Designing an antibody Fv against a DUF3606 domain-containing protein

The target, a DUF3606 domain-containing protein from Sphaerotilaceae: MTPDIPPPAPDETIDVHDDAALQRWAEHFGVTPSQIEEAVQAAGPQVRDVQSHLLDQGASAGAG

The starting Fv, with its heavy (HC) and light (LC) chains each numbered sequentially: VH: DVQLVESGGGLVQPGGSLRLSCTVSGISVSSGPMTWVRQAPGKGLEYIGYINTGGSTNYADSVKGRFTISKDTSKNTVYLQMNSLRAEDTAVYYCARLEFGDNALELWGQGTLVTVSS VL: DIQMTQSPSTLSASVGDRVTITCQSSQNITGPRILSWYQQKPGKAPKLLIYWASYLQSGVPSRFSGSGSGTEFTLTISSLQPDDFATYYCAGLDLFGFWTFGQGTKLEIK

Predicted starting complex, target first:
Amino acid sequence: MTPDIPPPAPDETIDVHDDAALQRWAEHFGVTPSQIEEAVQAAGPQVRDVQSHLLDQGASAGAG
Amino acid sequence: DVQLVESGGGLVQPGGSLRLSCTVSGISVSSGPMTWVRQAPGKGLEYIGYINTGGSTNYADSVKGRFTISKDTSKNTVYLQMNSLRAEDTAVYYCARLEFGDNALELWGQGTLVTVSS
Amino acid sequence: DIQMTQSPSTLSASVGDRVTITCQSSQNITGPRILSWYQQKPGKAPKLLIYWASYLQSGVPSRFSGSGSGTEFTLTISSLQPDDFATYYCAGLDLFGFWTFGQGTKLEIK
């Protein structure tokens, strides 16, 4: 069994209007679809910008 | 044109306290997250903690409960308050800034040395 | 918590050699986790070389490249130059702002 999903490209985009894509990205980042939608609204659809937004919020979730 | 400058390092006894400063110029401490990384003499890099744009923090287990990160936006400065210092805390302490988008530590200060010794 | 293991710990090489440094993570570097590479010379702060596993930072010579996926990543220097003798670190970043650095690979002149 091989973990074989490559890192996503930073300029790849997330289509929040494609429900299947939204679910895959939510699962990929370990967040809810609503969190992905909010991140796209706040930072734009590029994966690099979505991840930056999620990263900046993640410290407030208190994981350690 | 962006600079990070650490200060406040020095010699301190075990059990003592010290506050490091990271003064930022050319960019606001409020516009991006700030990270502390240390390096013990002859050793590798070790993550210490992180403060996000909103002021929320996270810490490595090795320092949790002893170290506190804060910032003062009016002075454009991030602080590392170190309490209950131990010999193993001896290191050069760097502040670094993650650049959004690249999501990597693009900007680093020169470091400040903390020596914990009797 | 991710662990990052670099190999080799020390590498001796000559100017002009092709060298490869390997970084292995205890968990997949996917989605929320990003792999980057840093160079550090004695007495200096680390310098970012590679972000997002394979993207070259501005100002870094094109002889540096990164590759890999899943749990295994490599930094390659295609033709060593005198300026490249340094210590190299891989680092993983998670969504909670945690950085995990590999233990470093010291690249020495042979």

All structures and binding outcomes here are computational predictions, and none has been measured.

1. Should the LC L93G and L95Y variant bind worse than its parent, the best design so far? Prediction: yes, worse. In the parent's CDR-L3, Leu93 rests on target Leu55, and Leu95 lies against target Phe29, Gln51, Leu54 and Leu55. The variant cannot be placed reliably. Glycine removes a nonpolar side chain and tyrosine adds bulk, so either might spoil the fit to this hydrophobic patch.

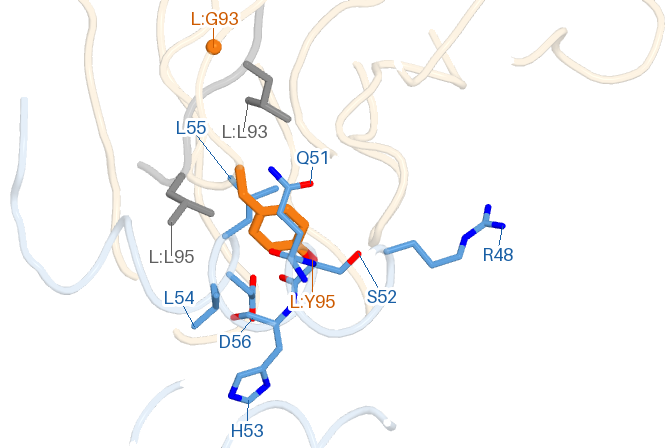
LC L93G and L95Y laid onto the parent's pose near target Gln51, Leu54 and Leu55, with old side chains gray, new ones orange and target residues blue. Here and below, any dashes link polar atoms that lie close in one sampled model; the text goes by what most predictions agree on, which may be fewer bonds.

2. Does the HC G101F and LC P32I variant gain or lose affinity? Prediction: it loses affinity. The backbone of Gly101 in CDR-H3 hydrogen-bonds to target Ser52, while Pro32 in CDR-L1 sits against target Phe29. No dependable pose emerges after the changes. Glycine and proline both have unusual backbone preferences, so replacing either may reshape its loop.

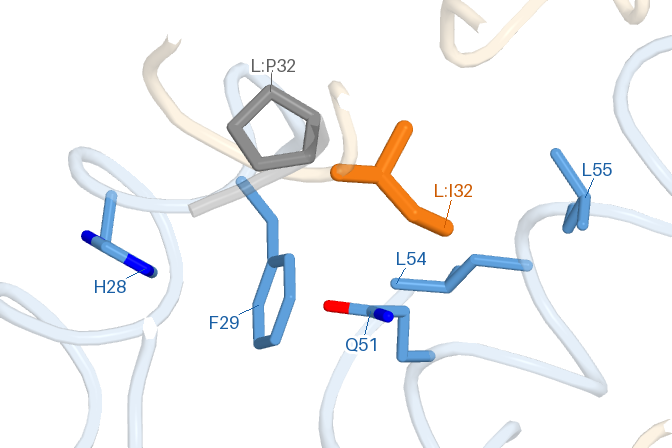
LC P32I with target His28, Phe29 and Gln51.

3. After HC N103I and LC F98L, does the binder hold the target more or less tightly? Prediction: less tightly. The parent's Asn103 in CDR-H3 hydrogen-bonds to target Gln51, Ser52 and the Arg48 backbone, and Phe98 in CDR-L3 covers target Gly64. Isoleucine cannot make those side-chain bonds, but the variant's pose is uncertain and neither change can be singled out.

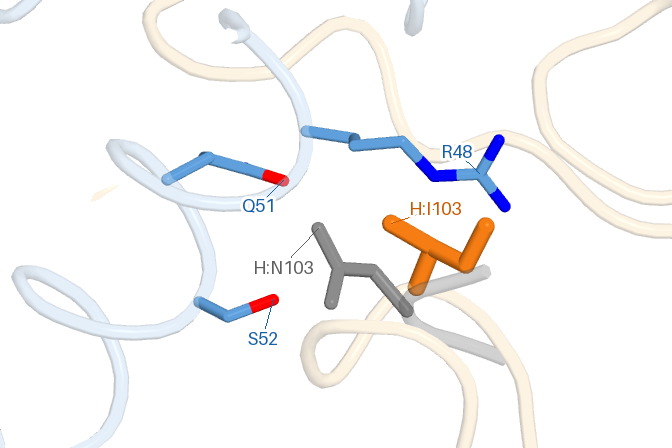
HC N103I laid onto the parent's pose beside target Arg48, Gln51 and Ser52.

4. Is the HC N103W and LC I34T variant likely to bind worse than the parent? Prediction: yes, it falls behind. A large indole replaces Asn103's compact amide, and a polar threonine replaces Ile34, which leans on target Gln51 from CDR-L1. Crowding or lost packing around Gln51 is plausible, though the model offers no trustworthy arrangement to check.

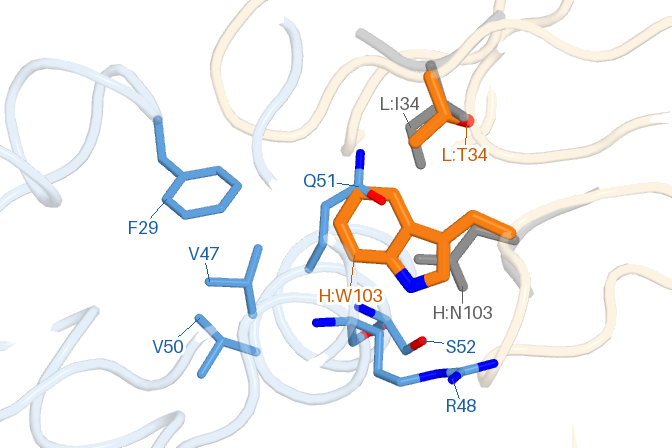
HC N103W and LC I34T laid onto the parent's pose near target Arg48, Gln51 and Ser52.

5. Do LC G31Y and F96W raise or lower affinity? Prediction: they raise it, and this variant becomes the parent. Gly31 in CDR-L1 offers only a backbone hydrogen bond to target His28. Tyr31 nestles among target Trp25, His28, Phe29 and Val47 and hydrogen-bonds to the Ala9 backbone. Trp96 in CDR-L3 meets target Ala63 as Phe96 does. LC Asn28 also reaches target Ile5, while HC Asn103 loses its bond to Gln51. A ring seems well suited to this aromatic patch, although the pair alone cannot apportion credit.

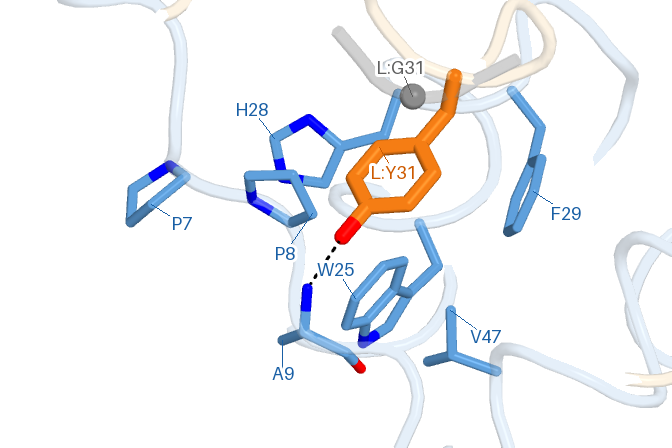
LC G31Y among target Ala9, Trp25, His28, Phe29 and Val47.

6. With HC D102E and LC D94I, is binding stronger or weaker? Prediction: far weaker. Asp102 in CDR-H3 forms a salt bridge with target Arg48, and Asp94 in CDR-L3 only grazes target Leu55. The variant has no well-defined pose. Glutamate keeps the charge but may overreach, or losing Asp94 may unsettle its loop.

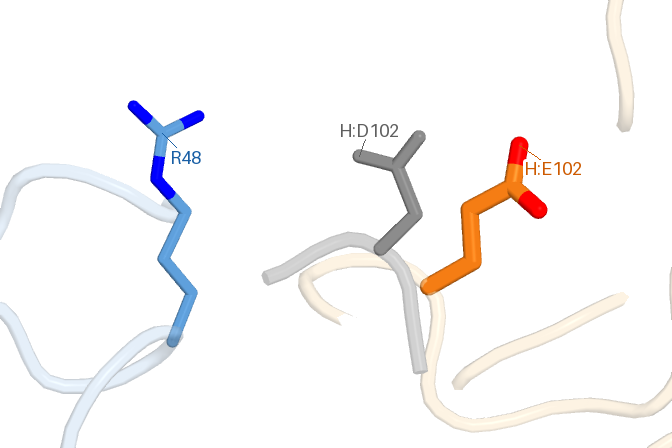
HC D102E beside target Arg48.

7. Would LC R33L leave the binder worse off than the parent? Prediction: yes, binding weakens. Arg33 in CDR-L1 just brushes target Gln51, and Leu33 makes no lasting contact. Elsewhere, LC Tyr31 loses its bond to target Ala9, LC Asn28 leaves Ile5, and HC Gly101 loses a backbone bond to Arg48. The effect looks indirect, perhaps a shift in how the loop sits.

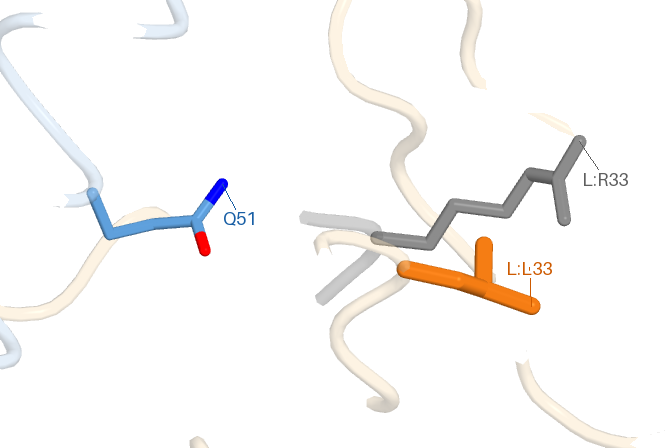
LC R33L near target Gln51.

8. Is affinity gained or lost with HC T57W and LC P32W? Prediction: it is lost. Thr57 in CDR-H2 hardly reaches target Ala59, whereas Trp57 lies on Gly62 and Ala63. Trp32 keeps proline's contact with target Phe29 and backbone bond to Gln51, and adds packing against Gln51 and Leu55. However, the salt bridge from HC Asp102 to target Arg48 disappears, as does HC Gly101's bond to that residue. The added bulk may come at the expense of CDR-H3's hold.

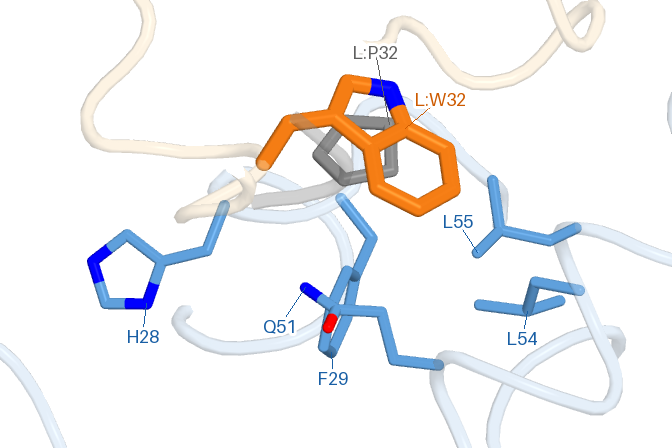
LC P32W with target Phe29, Gln51 and Leu55.

9. After HC G101Y, is the target held more or less firmly? Prediction: less firmly. Gly101 makes backbone hydrogen bonds to target Arg48 and Ser52. Tyr101 keeps the Arg48 bond and lays its ring against that residue, while HC Phe100 takes over bonding to Ser52. Yet HC Asp102 loses its salt bridge, suggesting that a ring here interferes with the charge pair next door.

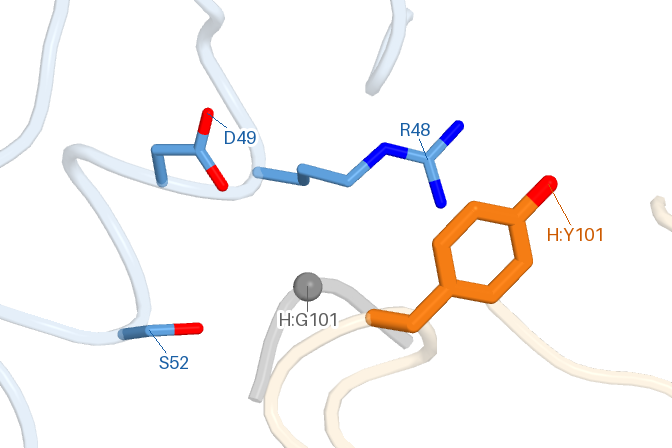
HC G101Y with target Arg48, Asp49 and Ser52.

10. Should the LC Y31L and P32R variant bind worse than the parent? Prediction: yes, worse. Leu31 still fits against target Trp25, His28, Phe29 and Val47, and its backbone bonds to His28 and Gln51, but tyrosine's bond to Ala9 is gone. Arg32 only skims the target where Pro32 sits firmly on Phe29. Losing the hydroxyl, the proline or both could be responsible.

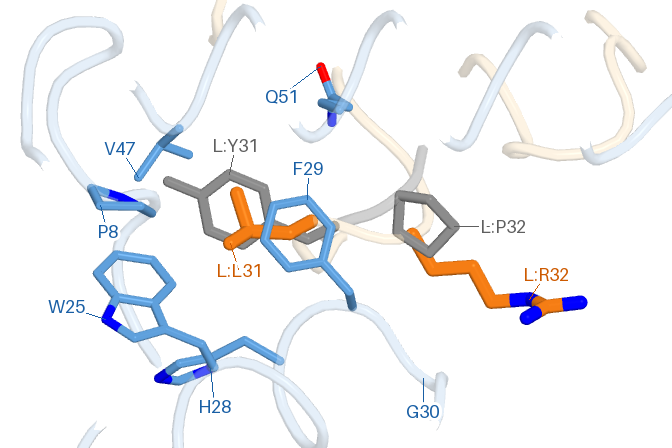
LC Y31L and P32R near target Trp25, His28, Phe29, Val47 and Gln51.

11. Does LC Y31G add affinity or cost it? Prediction: it costs affinity. Tyrosine's packing and Ala9 bond give way to glancing contacts between Gly31 and target His28, Phe29 and Gln51, and LC Asn28 comes off target Ile5. Because LC Trp96 stays in place, this reversal shows that Tyr31 itself contributes in the model.

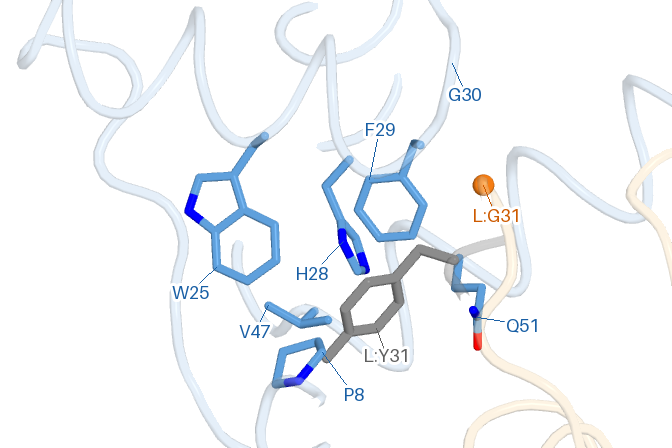
LC Y31G with target Trp25, His28, Phe29 and Val47.

12. Do LC P32L and W96K tighten or loosen binding? Prediction: they loosen it. Leu32 preserves proline's contacts with target Phe29 and Gln51. Lys96 gives up tryptophan's packing on target Ala63 and merely grazes Gly58 and Ala59, while LC Tyr31 loses target Ala9 and Trp25. Lysine may be ill suited to these small, uncharged residues, or Leu32 may displace the neighboring tyrosine.

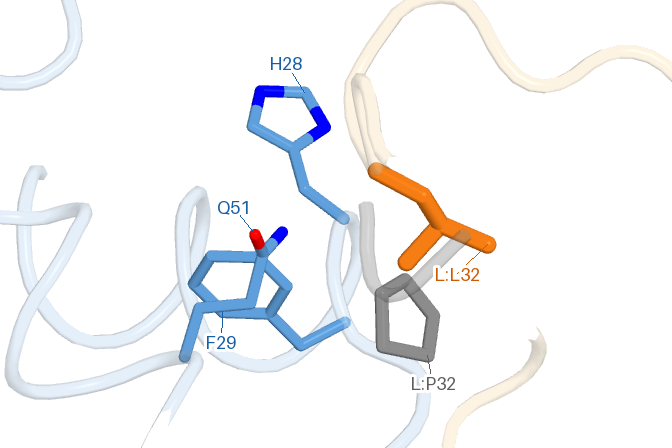
LC P32L beside target His28, Phe29 and Gln51.

13. Is the HC N103Q variant expected to bind worse than the parent? Prediction: yes, far worse. In this parent, Asn103 hydrogen-bonds to target Ser52 and rests against Leu55. With glutamine, the complex can no longer be modelled with confidence. The amide is unchanged and just one carbon further out, which suggests a site with little tolerance for extra length.

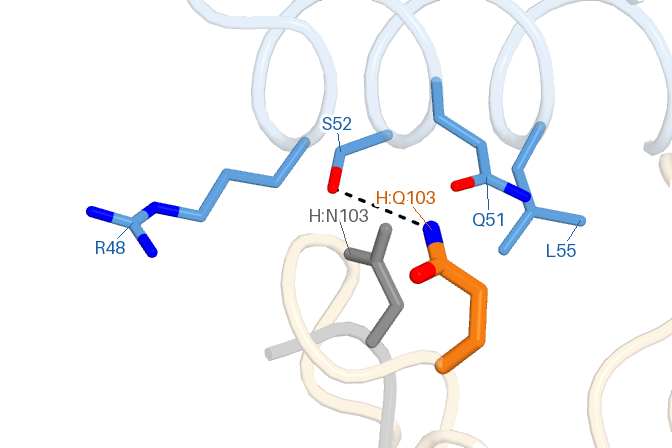
HC N103Q with target Gln51, Ser52 and Leu55.

14. Does the HC T53S and N103A variant gain or lose affinity? Prediction: it loses a great deal. Thr53 in CDR-H2 packs against target Asp56 and hydrogen-bonds to it through both backbone and side chain. Serine keeps the hydroxyl but lacks the methyl, and alanine removes the amide that bonds to target Ser52. Either trimming could leave a gap, but the pose is too uncertain to tell.

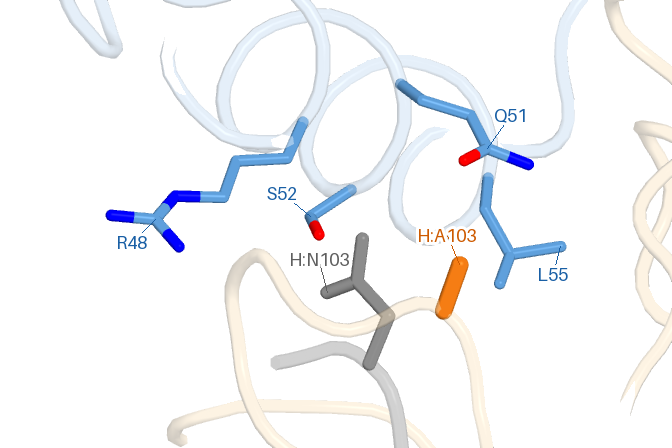
HC N103A near target Gln51, Ser52 and Leu55.

15. After HC N103L and LC I34V, does the binder grip more or less strongly? Prediction: more strongly, making this the new parent. Leu103 trades asparagine's hydrogen bond for packing against target Gln51 and Ser52, while the shorter Val34 eases away from Gln51. HC Tyr50 and LC Leu95 both settle onto target Leu55. Leucine resembles asparagine in length and branching, unlike isoleucine, tryptophan, glutamine or alanine, so shape may matter more than polarity here. Val34 may also help by making room.

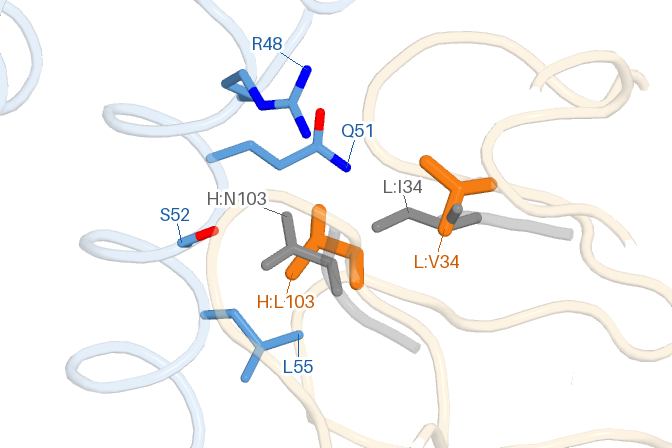
HC N103L and LC I34V with target Gln51, Ser52 and Leu55.

16. Would HC Y50V with LC I29L bind worse than the parent? Prediction: yes, much worse. Tyr50 in CDR-H2 spans target Leu55 and Ala59, whereas Ile29 in CDR-L1 is only in passing contact with target Pro8. No convincing pose is found for the variant. Valine is probably too short to replace the ring, though Leu29 could also disturb its loop.

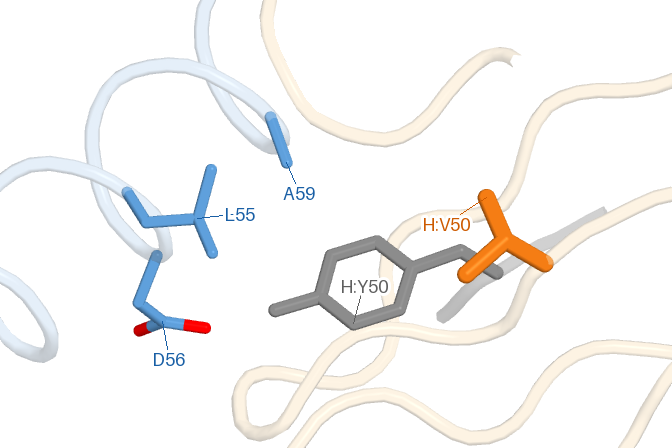
HC Y50V near target Leu55, Asp56 and Ala59.

17. Does HC Y50L alone raise or lower affinity? Prediction: it lowers it. Leu50 loses tyrosine's packing on target Leu55 and scarcely reaches Ala59. Being hydrophobic is apparently not enough, and the position seems to need the reach and breadth of the ring.

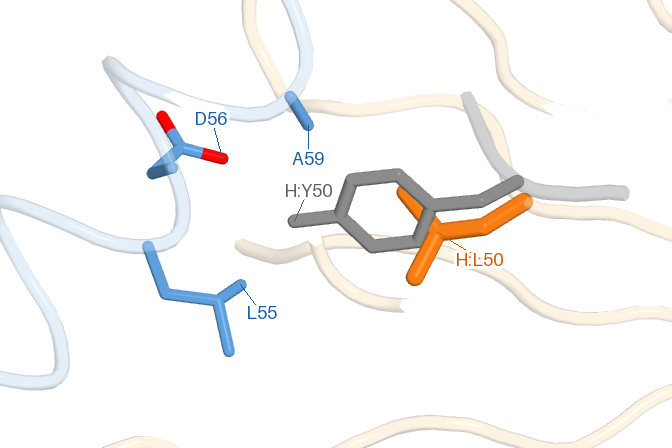
HC Y50L near target Leu55, Asp56 and Ala59.

18. With LC R33L made on the current parent, is binding tighter or looser? Prediction: tighter, and the change is kept. Like Arg33, Leu33 only brushes target Pro8 and Gln51. Nearby, LC Tyr31 gains a hydrogen bond to target Glu12, and LC Trp52 in CDR-L2 adds packing on Ala9 and Val47. The same change is unfavorable in variant 7, before HC Leu103 and LC Val34 are present, so its effect appears to depend on them. Its own contacts do not explain the reversal.

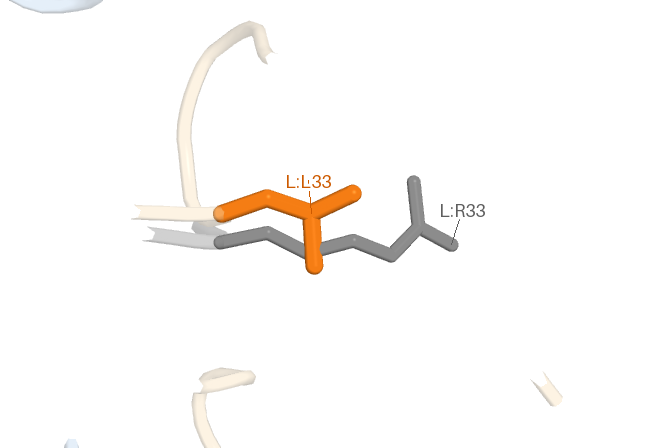
LC R33L, with no target residue close enough to be drawn.

The best design overall is variant 18, carrying HC N103L and LC G31Y, R33L, I34V and F96W. It is predicted to bind far better than the starting design, with moderate confidence in the modelled interface.

Its sequence: VH: DVQLVESGGGLVQPGGSLRLSCTVSGISVSSGPMTWVRQAPGKGLEYIGYINTGGSTNYADSVKGRFTISKDTSKNTVYLQMNSLRAEDTAVYYCARLEFGDLALELWGQGTLVTVSS VL: DIQMTQSPSTLSASVGDRVTITCQSSQNITYPLVLSWYQQKPGKAPKLLIYWASYLQSGVPSRFSGSGSGTEFTLTISSLQPDDFATYYCAGLDLWGFWTFGQGTKLEIK

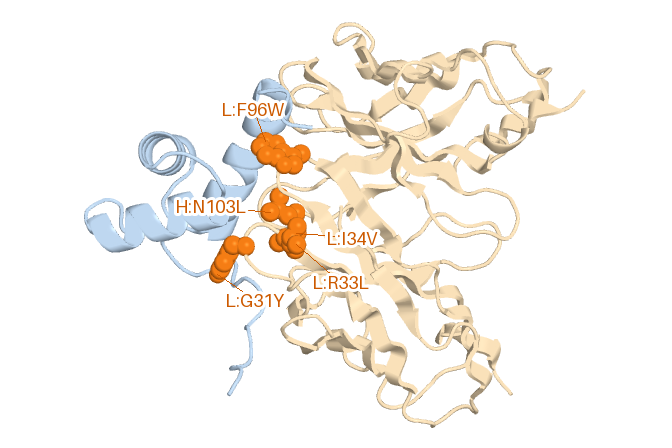
The final complex, with the target pale blue, the binder pale orange and the side chains that differ from the start as orange spheres.

What does this target want from a binder? The predictions favor a tyrosine at LC 31, packed among target Trp25, His28, Phe29 and Val47 and hydrogen-bonded to Ala9 and Glu12. Beside it, LC Pro32 meets target Phe29, and LC Trp52 covers Pro8 to Pro10, Val47 and Arg48. Target Leu55 is best served by a nonpolar surround of LC Leu93, LC Leu95 and the ring of HC Tyr50, with LC Trp96 further along at target Gly58 and Ala63.

For polar anchors, the models favor HC Thr53 on target Asp56 and HC Asp102 on target Arg48, with glycine kept at HC 101. HC 103 seems to need a side chain of asparagine's shape, and does best as leucine paired with LC Val34. Leucine at LC 33 is favored only once that pair is present.

The predictions argue against a ring at HC 101, a smaller aliphatic residue at HC 50, glutamine at HC 103 and glycine at LC 31. Every replacement of LC Pro32 also fares worse, though always alongside another change. Extra bulk is a poor trade in these models when it costs the salt bridge to target Arg48.